An arginine projects from a helix of the target, a RES domain-containing protein from Desulfuromonadia, and meets the tail end of a 63-residue minibinder. Arginine can be engaged through its charge, its hydrogen-bond donors or its aliphatic stem.

The target sequence is: MELYKLTALEFAHDLSGEGTRIHGGRWTPKGIPAIYTAESVALCALEILVRVPTPKMFSRNIIAVPDTASIETVSLDDLPTDWQLVESYDRLHSIGKSWAKRKDALLLKVPSAVVSGEGWNYIINPLHPEIAMVEIKDTAPFCLDHRLFKNNR

The starting binder is: QSEKEERRERIIELIEEILELAEQNRDDEDSDKIYELFEEIEKLGENDNDARRLALYYYDIPF

Computed backbone of the complex, before any changes:
């Protein structure tokens, strides 16, 4: 299967999950390395656009994961109603921390908050043994359309 | 403590403040504040490649 990530050009080949280890993410607390990817480039773009400021130039990375890779799925039915809000971060971090430490699955498949669960993000555990089978298949320059920023600072 | 460690700590603090403001989703004043914080980060990274790389991790964290 193919997963997508937009990165700074300097990190086009980086599978360490260090940024998430330092800063945390929606699903993983600080201290846990994780690689956040999306099911499409369009979803990656939306995840970036909710951030301010946004660089206009990225490396678009296609990450190849074997079809046999283990996947744990987080269902909307198992989440609190306010799961998109910061008040739920403790619950979401508990899920991601458990997944990362158990190493039962290489991937955590999670609903995308930016599209209200209508799409999927995939979090890769860089410390899982199956990480050796994950490849950055392709990288290319990617530019967000300038009209996406017209009234944003 | 070294100047490099101080810049690293400051960048981490600035990124955390930016993330909190972005999650609040308030208004144009919050956006102006976020841009101001990023200008400070850019100054901290001008002559320090490690600090610059640290700041770039902000874009590595999709929600």
């Amino acid at each position: 299967m193919e997963l997508y990530k937009l990165t700074a050009l300097e990190f086009a080949h980086d599978l360490s999950g260090e940024g998430t280890r330092i800063h945390g993410g929606r699903w993983t607390p600080k201290g846990i390395p994780a690689i956040y990817t999306a099911e499409s480039v369009a979803l990656c773009a939306l995840e970036i656009l909710v951030r301010v400021p946004t660089p206009k130039m990225f490396s678009r990375n296609i990450i190849a994961v074997p079809d046999t890779a283990s996947i744990e799925t987080v269902s909307l039915d198992d989440l609190p109603t306010d799961w998109q809000l910061v008040e739920s971060y403790d619950r979401l971090h508990s899920i991601g921390k458990s997944w990362a430490k158990r190493k039962d699955a290489l991937l955590l498949k999670v609903p995308s908050a930016v599209v209200s669960g209508e799409g999927w993000n995939y979090i890769i555990n860089p410390l899982h043994p199956e990480i050796a089978m994950v490849e950055i298949k392709d990288t290319a320059p990617f530019c967000l359309d300038h009209r996406l920023f017209k009234n944003n600072r | 403590q070294s100047e490099k460690e101080e810049r690293r700590e400051r960048i981490i603090e600035l990124i955390e403040e930016i993330l909190e403001l972005a999650e609040q989703n308030r208004d144009d004043e919050d956006s102006d504040k976020i841009y101001e914080l990023f200008e400070e980060i850019e100054k901290l990274g001008e002559n320090d490649n490690d600090a610059r790389r640290l700041a770039l991790y902000y874009y590595d964290i999709p929600f």

All structures and effects here come from computational prediction rather than measurement, and real binding may differ.

The binder has three helices and a short tail. Its Tyr58, Ile61 and Phe63 contact that arginine, Arg51, while its first helix runs past target His23, Lys30 and Tyr89. Each variant is compared with the parent, the best design so far, and its changes carry forward only if it becomes the new parent.

The first variant combines E23I and F38K. Binder Glu23, in helix 1, lies against target Val86 and hydrogen-bonds to Tyr89, while Phe38, in helix 2, rests on target Pro53. Predicted binding is weaker. The complex cannot be placed reliably, so a lost hydrogen bond and a lost ring contact are only possible causes.

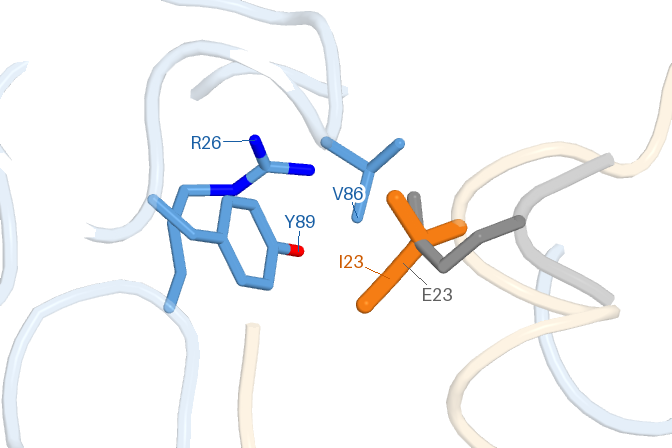
E23I near target Arg26, Val86 and Tyr89, with the old side chain gray, the new one orange and target residues blue. Throughout, dashed lines are the polar contacts of just the one model drawn; the text goes by what most predictions agree on, which may be fewer bonds.

Next come L54V, D60K and P62I. Binder Leu54 touches target Ile22; in the tail, Asp60 grazes target Lys5 and Pro62 leans on target Tyr36. The predicted effect is strongly negative, with no dependable geometry. A lysine near Lys5 may be repelled, and removing proline may loosen the tail.

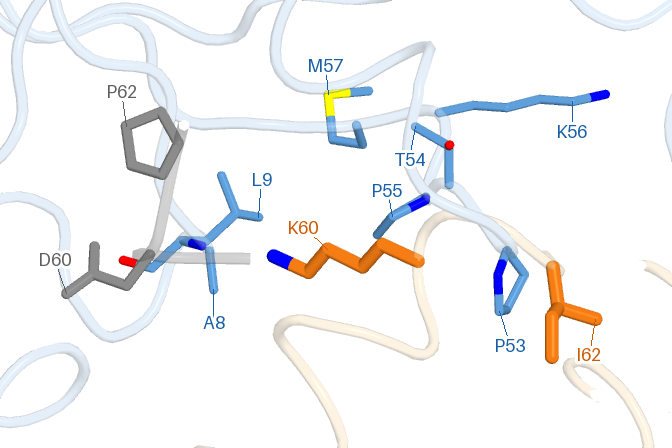
P62I and D60K, laid onto the parent's pose, with target Ala8, Leu9 and Pro53 through Met57.

Y35D, L56Y and Y58W alter binder residues that touch target Pro53, Phe11 and Arg51, respectively. This variant is a poorer predicted binder. Its contacts are uncertain, though the larger rings at 56 and 58 could crowd helix 3 against the target.

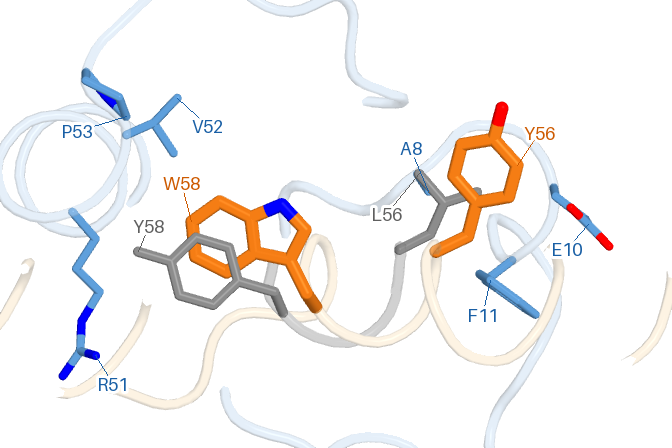
L56Y and Y58W with target Ala8, Glu10, Phe11 and Arg51.

R53Y and I61Y introduce tyrosines where binder Arg53 lies on target Phe11 and binder Ile61 contacts target His23 and Arg51. The pair is expected to reduce affinity. No clear binding mode emerges; perhaps the tail lacks room for a ring at 61.

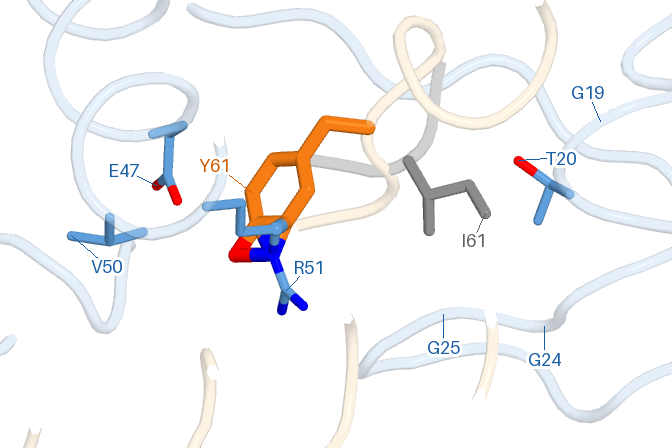
I61Y among target Gly19, Thr20, Glu47 and Arg51.

I15Y, E23M and R53Q replace the binder's partners for target His23, Tyr89 and Phe11, in that order. The predicted effect is negative. Separate patches change together and the placement is doubtful, so the cause stays unresolved.

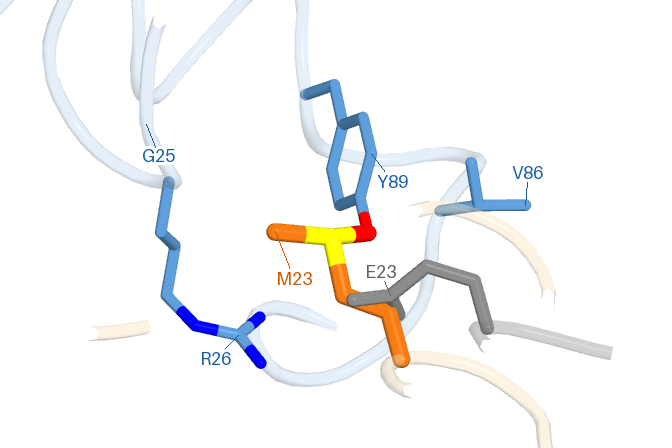
E23M beside target Gly25, Arg26, Val86 and Tyr89.

L56K, D60R and I61L affect binder Leu56, which covers target Ala8, Glu10 and Phe11, and the tail residues near target Lys5 and His23. Predicted binding is much weaker, and the model settles on no arrangement. As with D60K, positive charge near Lys5 is a plausible liability.

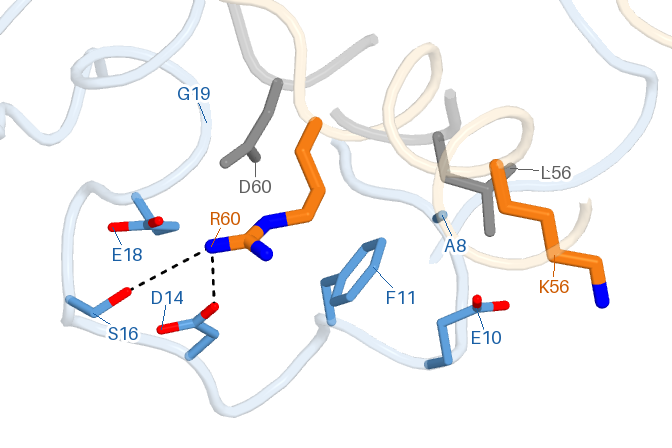
D60R and L56K with target Ala8, Glu10, Phe11 and Glu18.

E16D shortens binder Glu16, which forms a salt bridge with target Lys30, and N49R changes a helix 3 residue with no lasting target contact. The predicted effect is positive, making this the new parent. Asp16 keeps the salt bridge and adds a hydrogen bond to target His23, whereas Arg49 still finds no partner. The shorter acid probably fits between the two target residues, although neither change is tested alone.

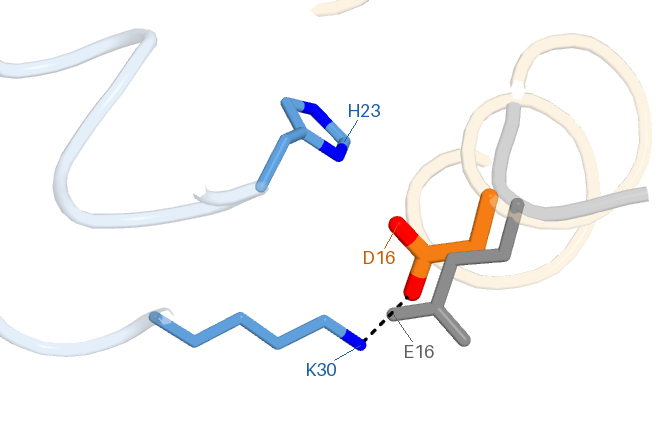
E16D with target His23 and Lys30.

In helix 2, I34K and F38L change binder Ile34, which skims target Val52 and Pro53, and the ring resting on Pro53. Predicted binding weakens. Leu38 still reaches Pro53, while Lys34 makes only glancing contacts around target Arg51. Like charges may repel there, and leucine may cover proline less well than a flat ring does.

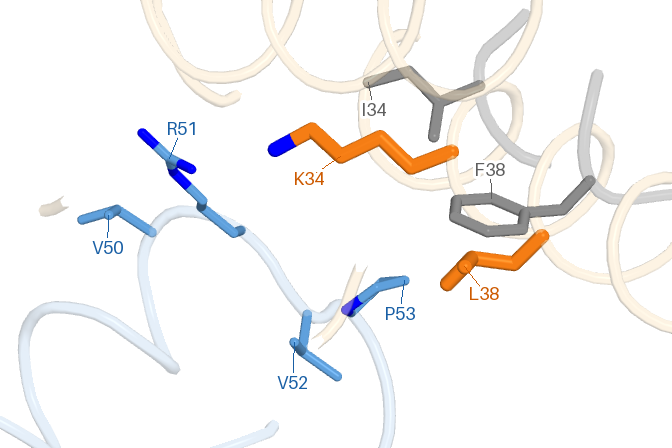
I34K and F38L along target Val50, Arg51, Val52 and Pro53.

E23L, Y58V and I61S come together. Binder Glu23 hydrogen-bonds to target Tyr89, Tyr58 lies against target Arg51, and Ile61 touches target Gly19 and His23. The result is a better predicted binder and becomes the parent. Leu23 nestles against target Arg26 and Tyr89, with backbone hydrogen bonds to both. Val58 retains a backbone bond to Arg51, and Ser61 hydrogen-bonds to target Glu47. Smaller side chains may let the binder settle around Arg51. Since isoleucine and methionine at 23 appeared in poorer variants, hydrophobicity there is not a sufficient explanation.

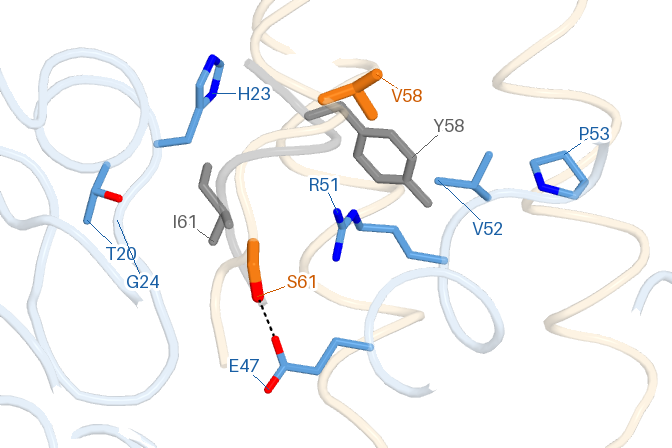
I61S and Y58V near target His23, Glu47, Arg51 and Val52.

I18Q and Y35N place amides where binder Ile18 touches target Arg51 and binder Tyr35 touches target Pro53, Thr54 and Arg153. These changes are expected to enhance affinity, and both carry forward. Gln18 hydrogen-bonds to the backbone and side chain of Arg51, binder Leu19 and Ile34 close in on that arginine, and Asn35 stays on Pro53. Glutamine can both donate and accept hydrogen bonds, which likely suits this spot.

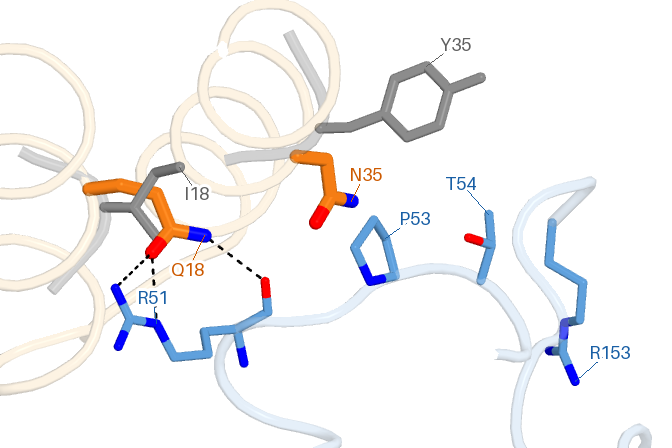
Y35N and I18Q with target Arg51, Pro53, Thr54 and Arg153.

Q18I, Y57H and Y59A replace that glutamine and two helix 3 rings. Binder Tyr57 spans target Phe11, Glu18, Gly19, Ile22 and His23, and Tyr59 meets target Val52, Lys56 and Phe58. Affinity is expected to fall sharply. The docking is unreliable, but giving up the bonds to Arg51 along with broad aromatic contact could explain the drop.

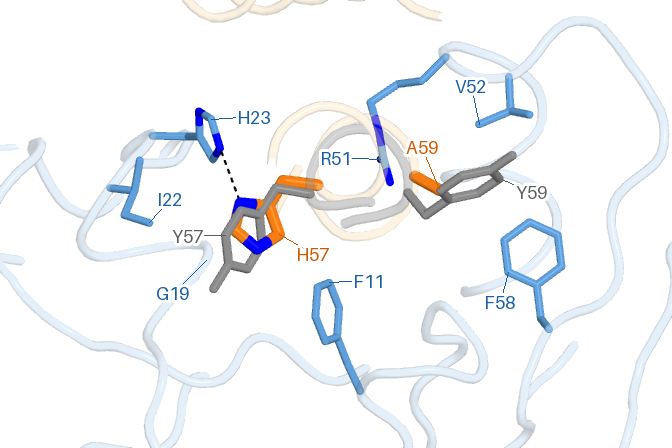
Y57H and Y59A with target Phe11, Ile22, His23, Val52 and Phe58.

With I34L and P62L, leucines replace binder Ile34, on target Arg51, and Pro62, on target Gly25 and Tyr36. The predicted effect is negative. Leu34 leaves Arg51 and only brushes target Val50. Leu62 keeps Tyr36 and a backbone bond to target Arg26 but loses Gly25. Shape therefore seems to matter beyond hydrophobicity.

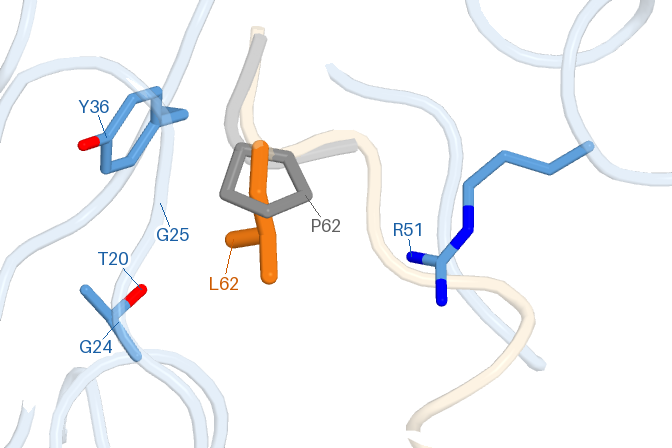
P62L near target Gly24, Gly25, Tyr36 and Arg51.

I34V trims the same isoleucine, and F38E puts an acid where binder Phe38 covers target Val52, Pro53 and Lys56. This is a far poorer predicted binder. Glu38 forms a salt bridge with Lys56, but the binder shifts, losing hydrogen bonds from Asp16 to target His23 and from Gln18 to the backbone of target Arg51. An ion pair apparently cannot replace the nonpolar contacts that position helix 2.

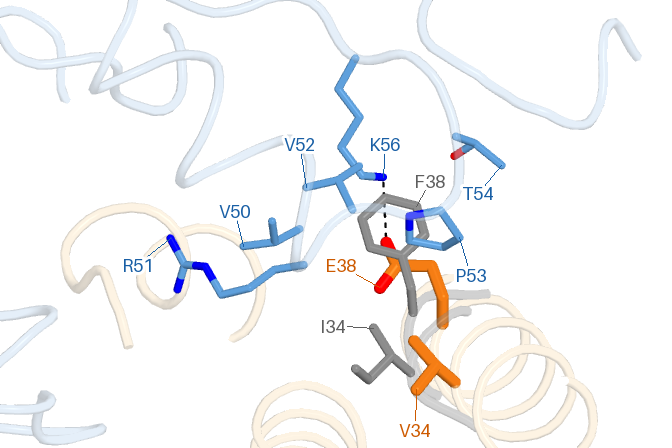
F38E and I34V with target Arg51, Val52, Pro53 and Lys56.

F38Q, R53E and L56I change that ring again, along with two binder residues lying on target Phe11. Predicted binding is much weaker, and the new contacts cannot be trusted. Losing the ring may hurt, as may an acid near target Glu10.

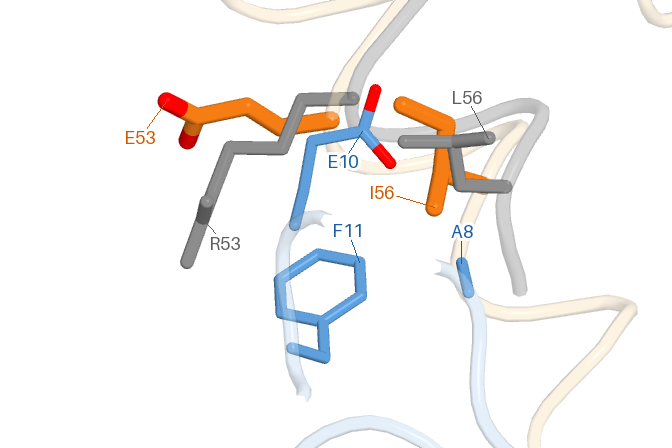
L56I and R53E beside target Ala8, Glu10 and Phe11.

Q18D and V58S both alter binder residues that hydrogen-bond to target Arg51. Together they are expected to reduce affinity. Ser58 keeps its backbone bond, while Asp18 trades glutamine's hydrogen bonds for a salt bridge, and binder Tyr59 slips off target Val52. Reaching the arginine's backbone may be worth more than matching its charge.

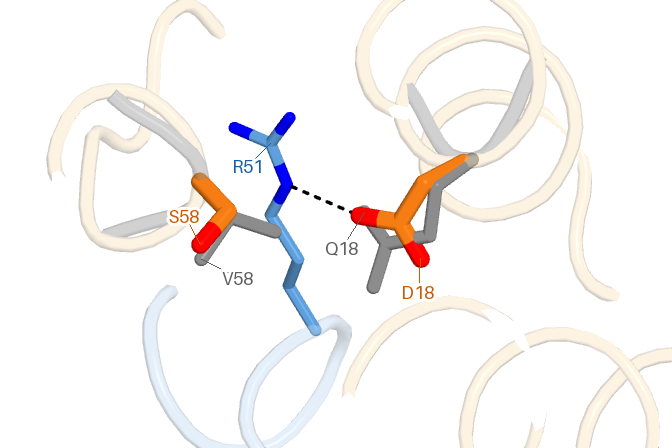
V58S and Q18D with target Arg51.

R53K and F63Q change binder Arg53, on target Phe11, and the terminal Phe63, on target Glu47, Val50 and Arg51. Predicted binding is essentially unchanged, so the parent stays. Lys53 still lies on Phe11, and Gln63 hydrogen-bonds to target Arg26 and Trp27. These polar contacts may offset the missing ring.

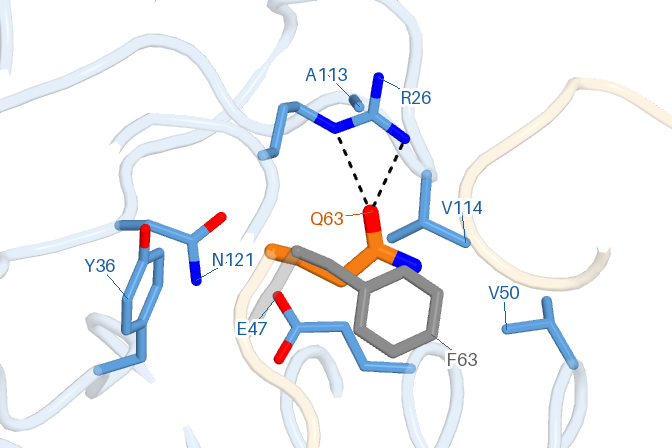
F63Q among target Arg26, Tyr36, Glu47 and Val50.

V58E, S61D and P62L follow. Binder Val58 bonds through its backbone to target Arg51, Ser61 sits loosely by target Glu47, and Pro62 rests on target Tyr36. A large negative effect is predicted, with no well-defined complex. Asp61 could repel Glu47, and the tail again loses proline's rigidity.

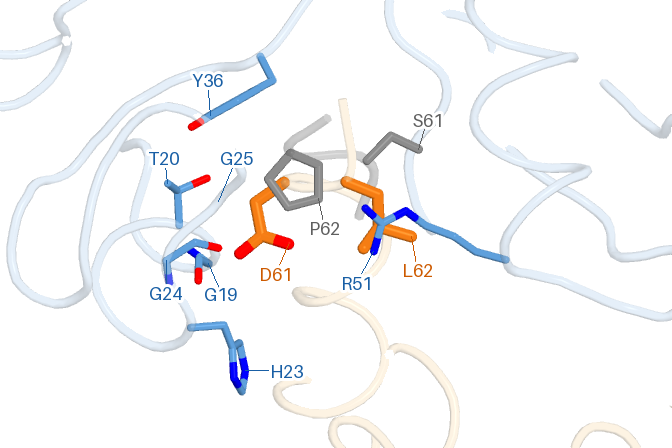
S61D and P62L near target His23, Gly25, Tyr36 and Arg51.

Q24F and E39M replace binder Gln24, whose backbone bonds to target Tyr89, and Glu39, at the fringe of target Pro53 and Thr54. The predicted effect is neutral, and neither is kept. Phe24 spreads over target Gln84, Leu85, Val86 and Tyr89, while Met39 remains peripheral. Binder Leu23 loses its backbone bond to Tyr89, perhaps cancelling the added contact.

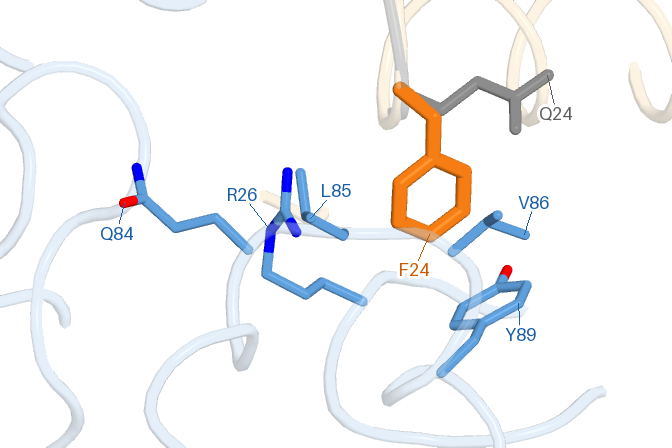
Q24F with target Gln84, Leu85, Val86 and Tyr89.

Q18E, F38L and Y57D alter binder Gln18 at target Arg51, Phe38 at target Pro53, and Tyr57 across target Phe11, Ile22 and His23. Predicted binding is far weaker. Glu18 forms a salt bridge with Arg51, but Leu38 holds only target Val52 and Asp57 only His23. Much nonpolar contact disappears, which probably outweighs the new ion pair.

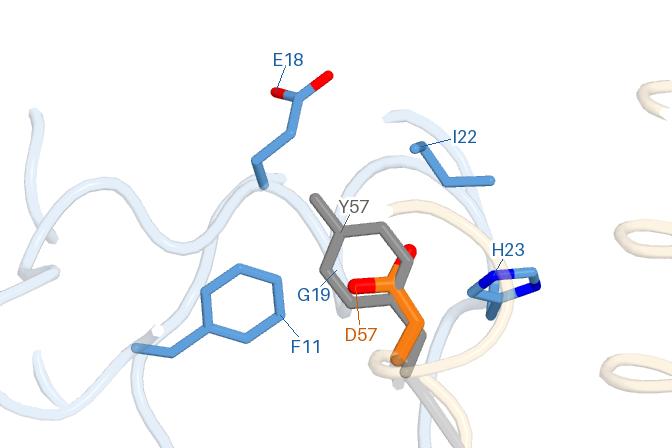
Y57D with target Phe11, Glu18, Gly19, Ile22 and His23.

The best design overall carries E16D, I18Q, E23L, Y35N, N49R, Y58V and I61S. It is a far better predicted binder than the start, with a confidently modelled interface.

Its sequence is: QSEKEERRERIIELIDEQLELALQNRDDEDSDKINELFEEIEKLGENDRDARRLALYVYDSPF

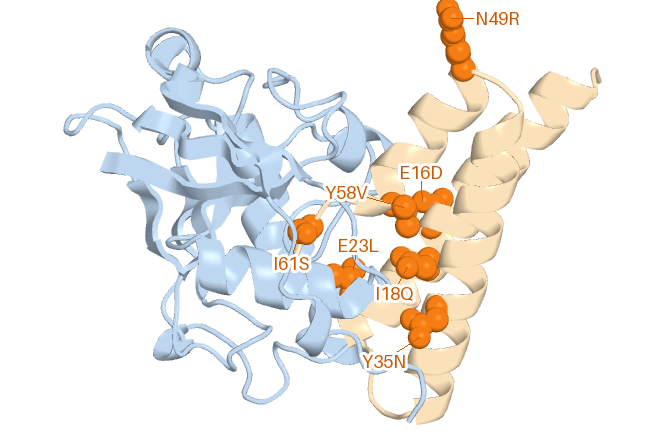
The final complex, with the target pale blue, the binder pale orange and side chains that differ from the start as orange spheres.

The predictions favor a binder that surrounds target Arg51 with a neutral amide at 18, nonpolar side chains at 19 and 34, and backbone hydrogen bonds from 58 and 60. Around this centre they favor binder Phe38 and Tyr59 on the target's Val52 to Lys56 stretch, Leu56 and Tyr57 on the target's Phe11 patch, and Leu23 against target Arg26 and Tyr89. Short acids at 16 and 60 complement target Lys30 and Lys5, and the preferred tail has a small neutral residue at 61 and proline at 62. Binder positions 24 and 63 appear more tolerant.

Because changes always came in groups, the warnings are inferences too. The predictions argue against removing the rings at 38 and 57, replacing Ile34 or Pro62, placing positive charge at 60, and trading well-fitted contacts at 18 or 38 for a salt bridge.